Biochemist: The target is a cupin from Clostridia, possibly one domain of a larger protein: MEIKNVNDSIVFNDNTFTKRVLFAANDVLSFVLNMKRGHVLPVHKHENTSLVMIVLSGGGEIQINDEVEKLTKGSVVYAKGEDDFSIPSVTEDMTIYVTISPNPTNQLYSKEIG

The starting design is a 68-residue minibinder: NKDEEEAEKLSKEIIEAAKNKDFADEEFKAFAYKAFLKRFKDKLSLREISRLYLFFADELLELFRANQ

How does it sit?

Structural biologist: All structures and binding effects here come from a prediction model, not from laboratory measurement. The binder's helix 2 runs from the target's T16 and I113, across V40 to V43, to S86 and P88. The following loop reaches the target's D66 and V68, and helix 3 rests against its V43.

Biochemist: The first variant makes E26F and R51H in the binder. E26, in helix 2, touches the target's I113, while R51, in helix 3, has no stable contact. What happens?

Structural biologist: Predicted binding is sharply reduced. The model cannot place this variant reliably, so it shows no contacts that would assign blame. The starting design remains the current lead.

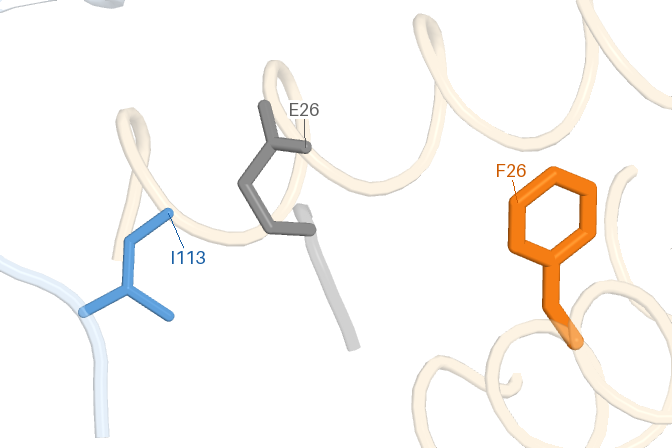
E26F overlaid on the starting pose near I113, with the old side chain gray, the new one orange and target residues blue. These views use one predicted model apiece and draw its polar contacts as dashes; the text follows the consensus of the predictions, so the two can differ.

Biochemist: What about E26W with S50P? The binder's S50, in helix 3, only grazes the target's V43, Q63 and S86.

Structural biologist: Predicted binding is greatly improved, making this the current lead. W26 contacts the target's F17, P42, H44, Y109 and I113, and P50 settles against V43. Elsewhere, the binder's L37 gains the target's V40, while Y33 loses its contact with L41 and its hydrogen bond to S86. The broad indole ring probably covers nonpolar surface that glutamate leaves open, though proline may contribute too.

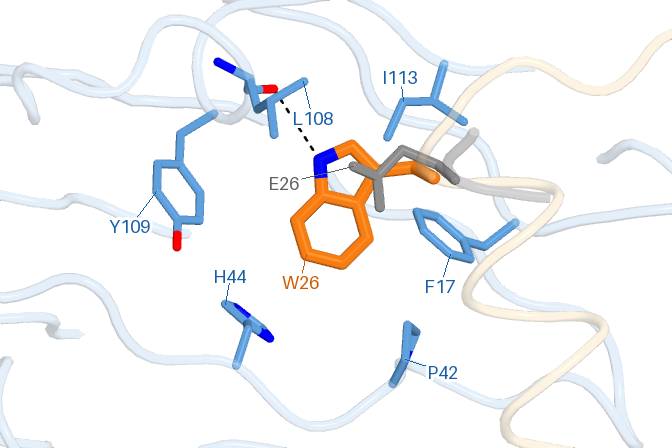
E26W among the target's F17, P42, H44, L108, Y109 and I113.

Biochemist: Take E27Y with L46M. The binder's E27, in helix 2, touches the target's T16. L46, in the loop, lies against the target's V68 and makes a backbone hydrogen bond to Q63.

Structural biologist: The pair is predicted to be very harmful. No dependable binding arrangement emerges, which leaves the cause open.

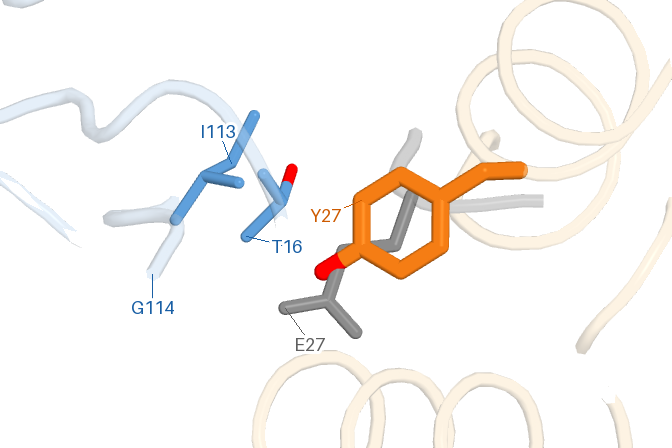
E27Y near the target's T16, I113 and G114.

Biochemist: And W26S alone, replacing the ring that lies among the target's F17, P42, H44, Y109 and I113?

Structural biologist: Predicted binding is greatly reduced. Serine keeps only the I113 contact. This isolates the tryptophan and suggests that its large, flat surface anchors this end of the interface.

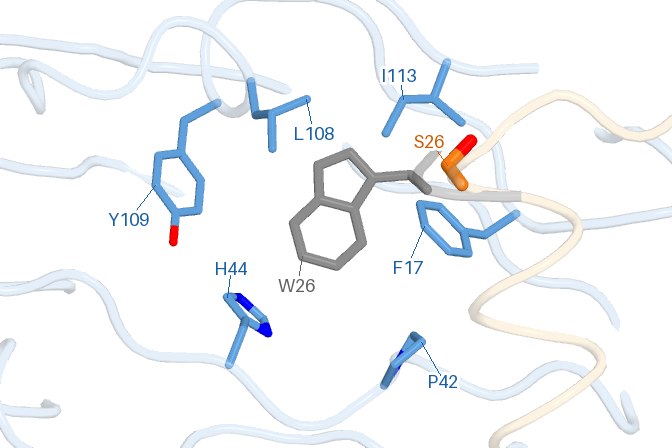
W26S with the target's F17, P42, H44, L108, Y109 and I113.

Biochemist: How about E27A with R47K? E27 meets the target's T16, and the binder's R47, in the loop, forms a salt bridge with the target's D66.

Structural biologist: Together they are predicted to be very harmful, and the binder's placement becomes uncertain. Lysine preserves the positive charge, but the loss could come from either mutation.

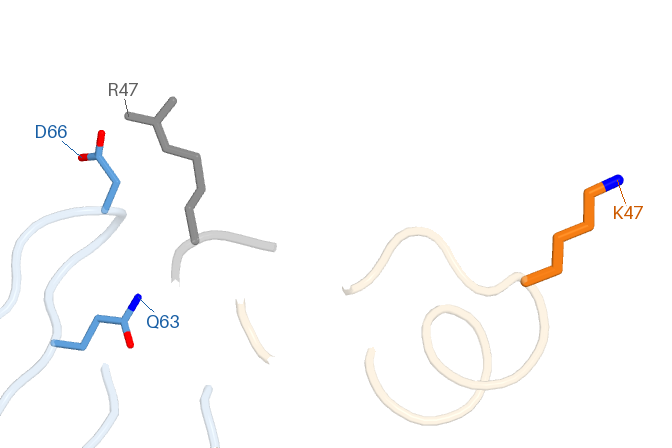
R47K overlaid on the current lead's pose beside the target's Q63 and D66.

Biochemist: Suppose R47F replaces that salt-bridging arginine, and L54Q replaces a helix 3 leucine that touches the target's V43.

Structural biologist: Predicted binding is much reduced. F47 still touches D66 but cannot pair with its charge, and Q54 puts a polar amide against the nonpolar V43. Either mismatch could be responsible.

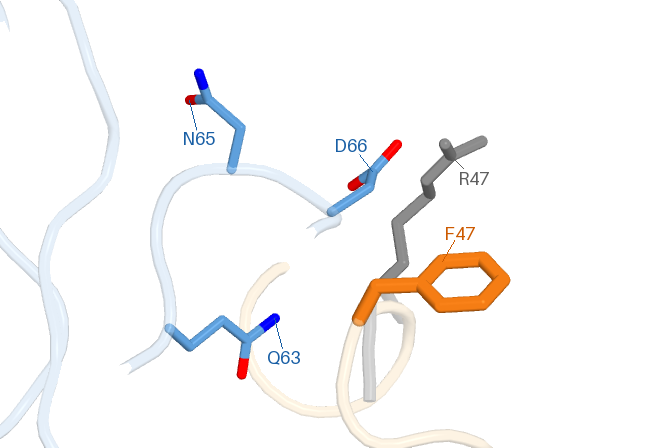
R47F near the target's Q63, N65 and D66.

Biochemist: What does L37Q do? That helix 2 leucine lies against the target's V40 and P88.

Structural biologist: It is predicted to be very harmful. Glutamine hydrogen bonds to the backbone of P88 but gives up both nonpolar contacts, and the binder's Y33 loses touch with the target's S86. The new bond apparently cannot repay the lost hydrophobic packing.

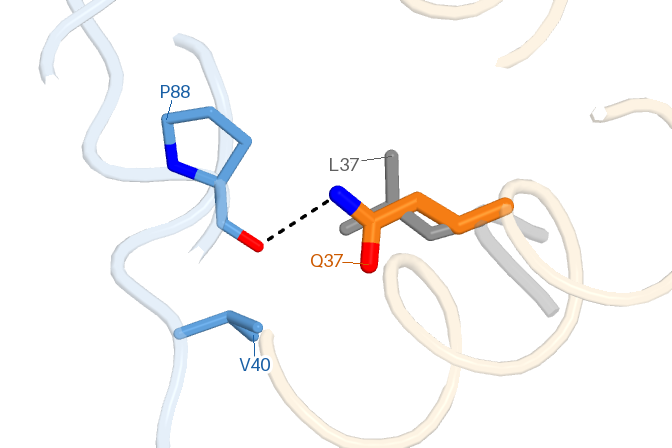
L37Q beside the target's V40 and P88.

Biochemist: And R47Y with L54F, at the positions facing the target's D66 and V43?

Structural biologist: Predicted binding is strongly reduced, with no trustworthy placement. Losing the salt bridge or crowding V43 could matter, but both are conjecture.

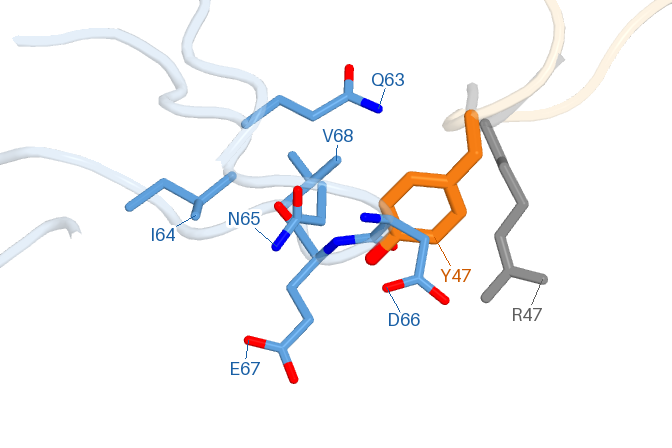
R47Y overlaid on the current lead's pose along the target's Q63 to V68.

Biochemist: Consider L46H, at the loop leucine that touches the target's V68 and bonds through its backbone to Q63.

Structural biologist: Predicted binding is improved, and this becomes the current lead. Histidine keeps both interactions and adds a hydrogen bond to the backbone of the target's D66. Its ring seems suited to a spot offering both nonpolar surface and a polar partner.

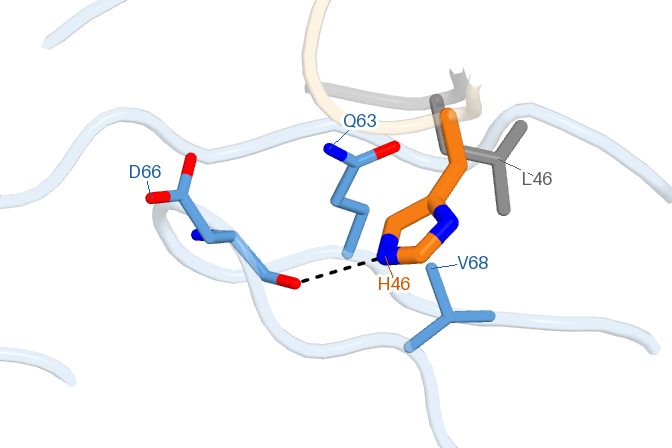
L46H with the target's Q63, D66 and V68.

Biochemist: What about W26Y with P50F? W26 occupies the patch around the target's F17 and P42, and P50 touches its V43.

Structural biologist: That combination is predicted to be very harmful, and the model finds no convincing way to seat it. Tyrosine may cover too little surface, or phenylalanine may be too bulky where proline sits.

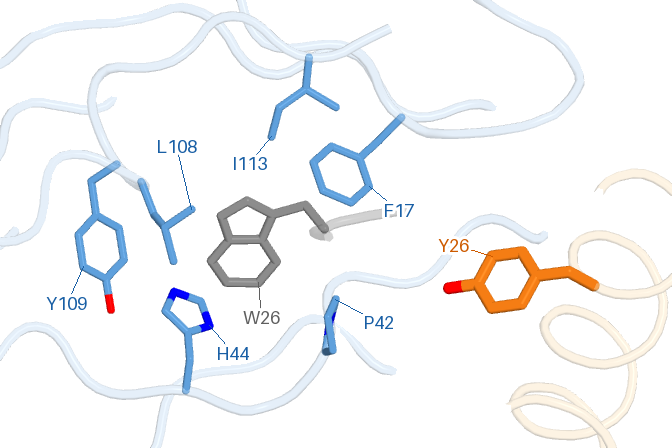
W26Y overlaid on the current lead's pose among the target's F17, P42, H44, L108, Y109 and I113.

Biochemist: K38D reverses the charge of a helix 2 residue with no lasting target contact. How does it fare?

Structural biologist: Predicted binding is greatly reduced, and the placement becomes unreliable. The contacts offer no explanation.

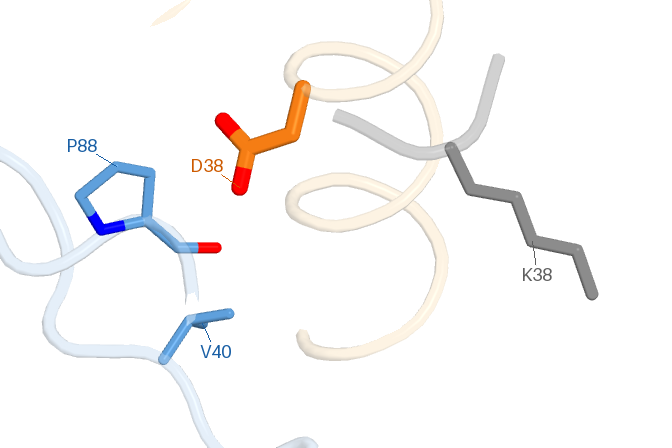
K38D overlaid on the current lead's pose near the target's V40 and P88.

Biochemist: And R47Q with Y53F? In the current lead, R47 touches the target's D66 without a salt bridge, and Y53, in helix 3, touches V43.

Structural biologist: Predicted binding is reduced. Both replacements keep those contacts, so the cause is unclear. Losing a positive charge near the acidic D66 could matter, as could losing the tyrosine hydroxyl.

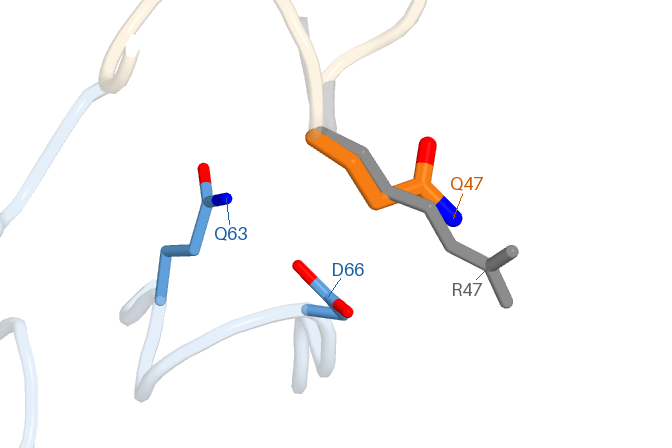
R47Q beside the target's Q63 and D66.

Biochemist: Take H46T with L54K. H46 engages the target's Q63, D66 and V68, while L54 rests on its V43.

Structural biologist: The two are predicted to be very harmful. Threonine only brushes Q63 and V68, and both hydrogen bonds disappear. K54 keeps V43 and gains a salt bridge with the target's D84. Threonine may be too short to hold the loop in place, although lysine beside a valine may carry its own cost.

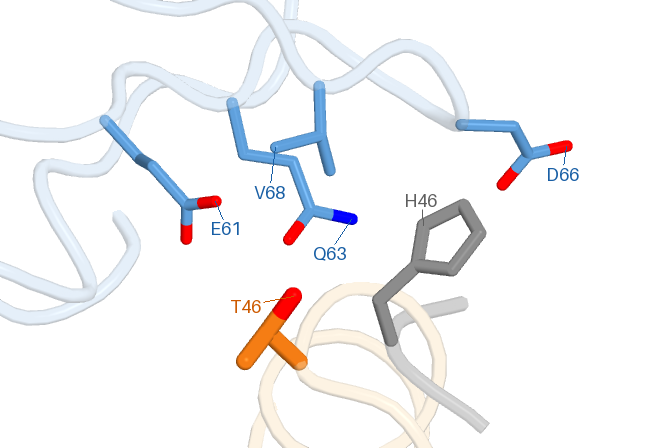
H46T near the target's E61, Q63, D66 and V68.

Biochemist: How about A30L with R51K? A30, in helix 2, sits against the target's F17 and P42, and R51 now forms a salt bridge with its D66.

Structural biologist: Predicted binding is sharply reduced, with no reliable arrangement to inspect. Leucine may overfill a space that fits alanine, or lysine may pair less well with D66.

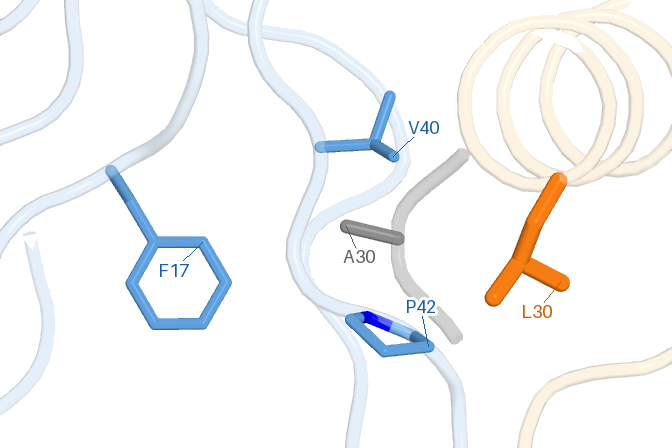
A30L overlaid on the current lead's pose by the target's F17, V40 and P42.

Biochemist: What happens with A24S and K38D together? Neither the binder's A24, in a loop, nor K38 holds a stable target contact.

Structural biologist: Predicted binding is improved, and this becomes the current lead. Neither new residue makes a lasting contact, and the binder's K34 loses its hydrogen bond to the backbone of the target's G38, so the contacts do not explain the gain. Since K38D alone is predicted to be very harmful, its effect evidently depends on position 24. Serine might influence how the binder's loop leads into helix 2, but it is never tried alone.

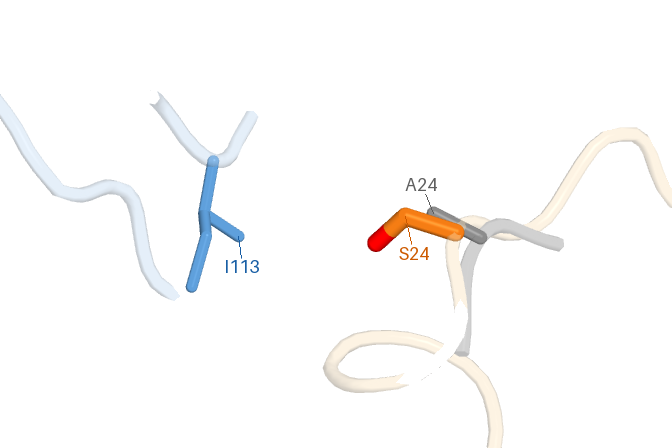
A24S near the target's I113.

Biochemist: And E27R with K29R, where the helix 2 residues touch the target's T16 and P42, respectively?

Structural biologist: Predicted binding is much reduced. The model cannot settle on a placement, so the charge reversal at 27 and the larger side chain at 29 both remain suspects.

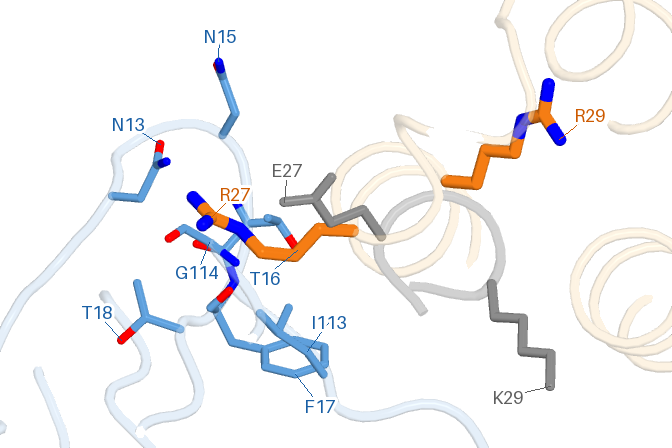
E27R and K29R near the target's N13, N15, T16, F17, T18, I113 and G114.

Biochemist: Which design comes out best overall?

Structural biologist: The one carrying A24S, E26W, K38D, L46H and S50P. Its predicted binding is greatly improved over the start, and its interface is modelled with confidence. Its sequence is: NKDEEEAEKLSKEIIEAAKNKDFSDWEFKAFAYKAFLDRFKDKLSHREIPRLYLFFADELLELFRANQ

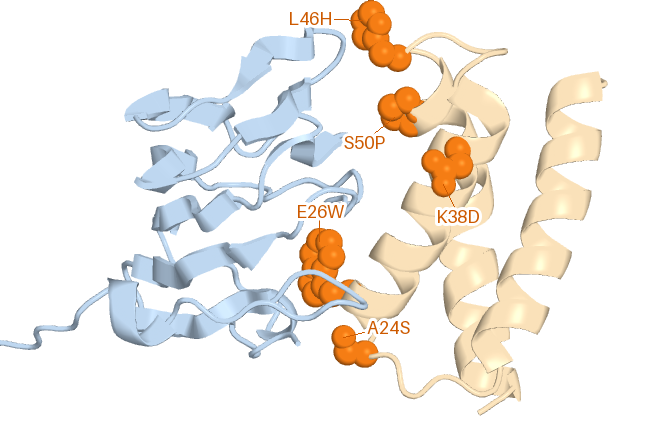
The final complex, with the target pale blue, the binder pale orange and side chains that differ from the start as orange spheres.

Biochemist: What does this target want from a binder?

Structural biologist: The predictions favor nonpolar coverage along helix 2. Tryptophan at 26 spans the target's F17, P42, H44, L108, Y109 and I113, and leucine at 37 covers V40 and P88. Between them, the binder's small A30 and aromatic Y33 lie over the target's P42. In the loop, the predictions favor histidine at 46, which combines contact with V68 and hydrogen bonds to Q63 and D66. In helix 3, P50, Y53 and L54 surround the target's V43.

Avoid a small polar residue at 26 or a polar amide at 37, as single mutations show. It also seems prudent to keep E27, R47, R51 and L54, though their replacements all come in pairs. Finally, a new hydrogen bond or salt bridge does not guarantee better predicted binding, and aspartate at 38 is favored only alongside serine at 24.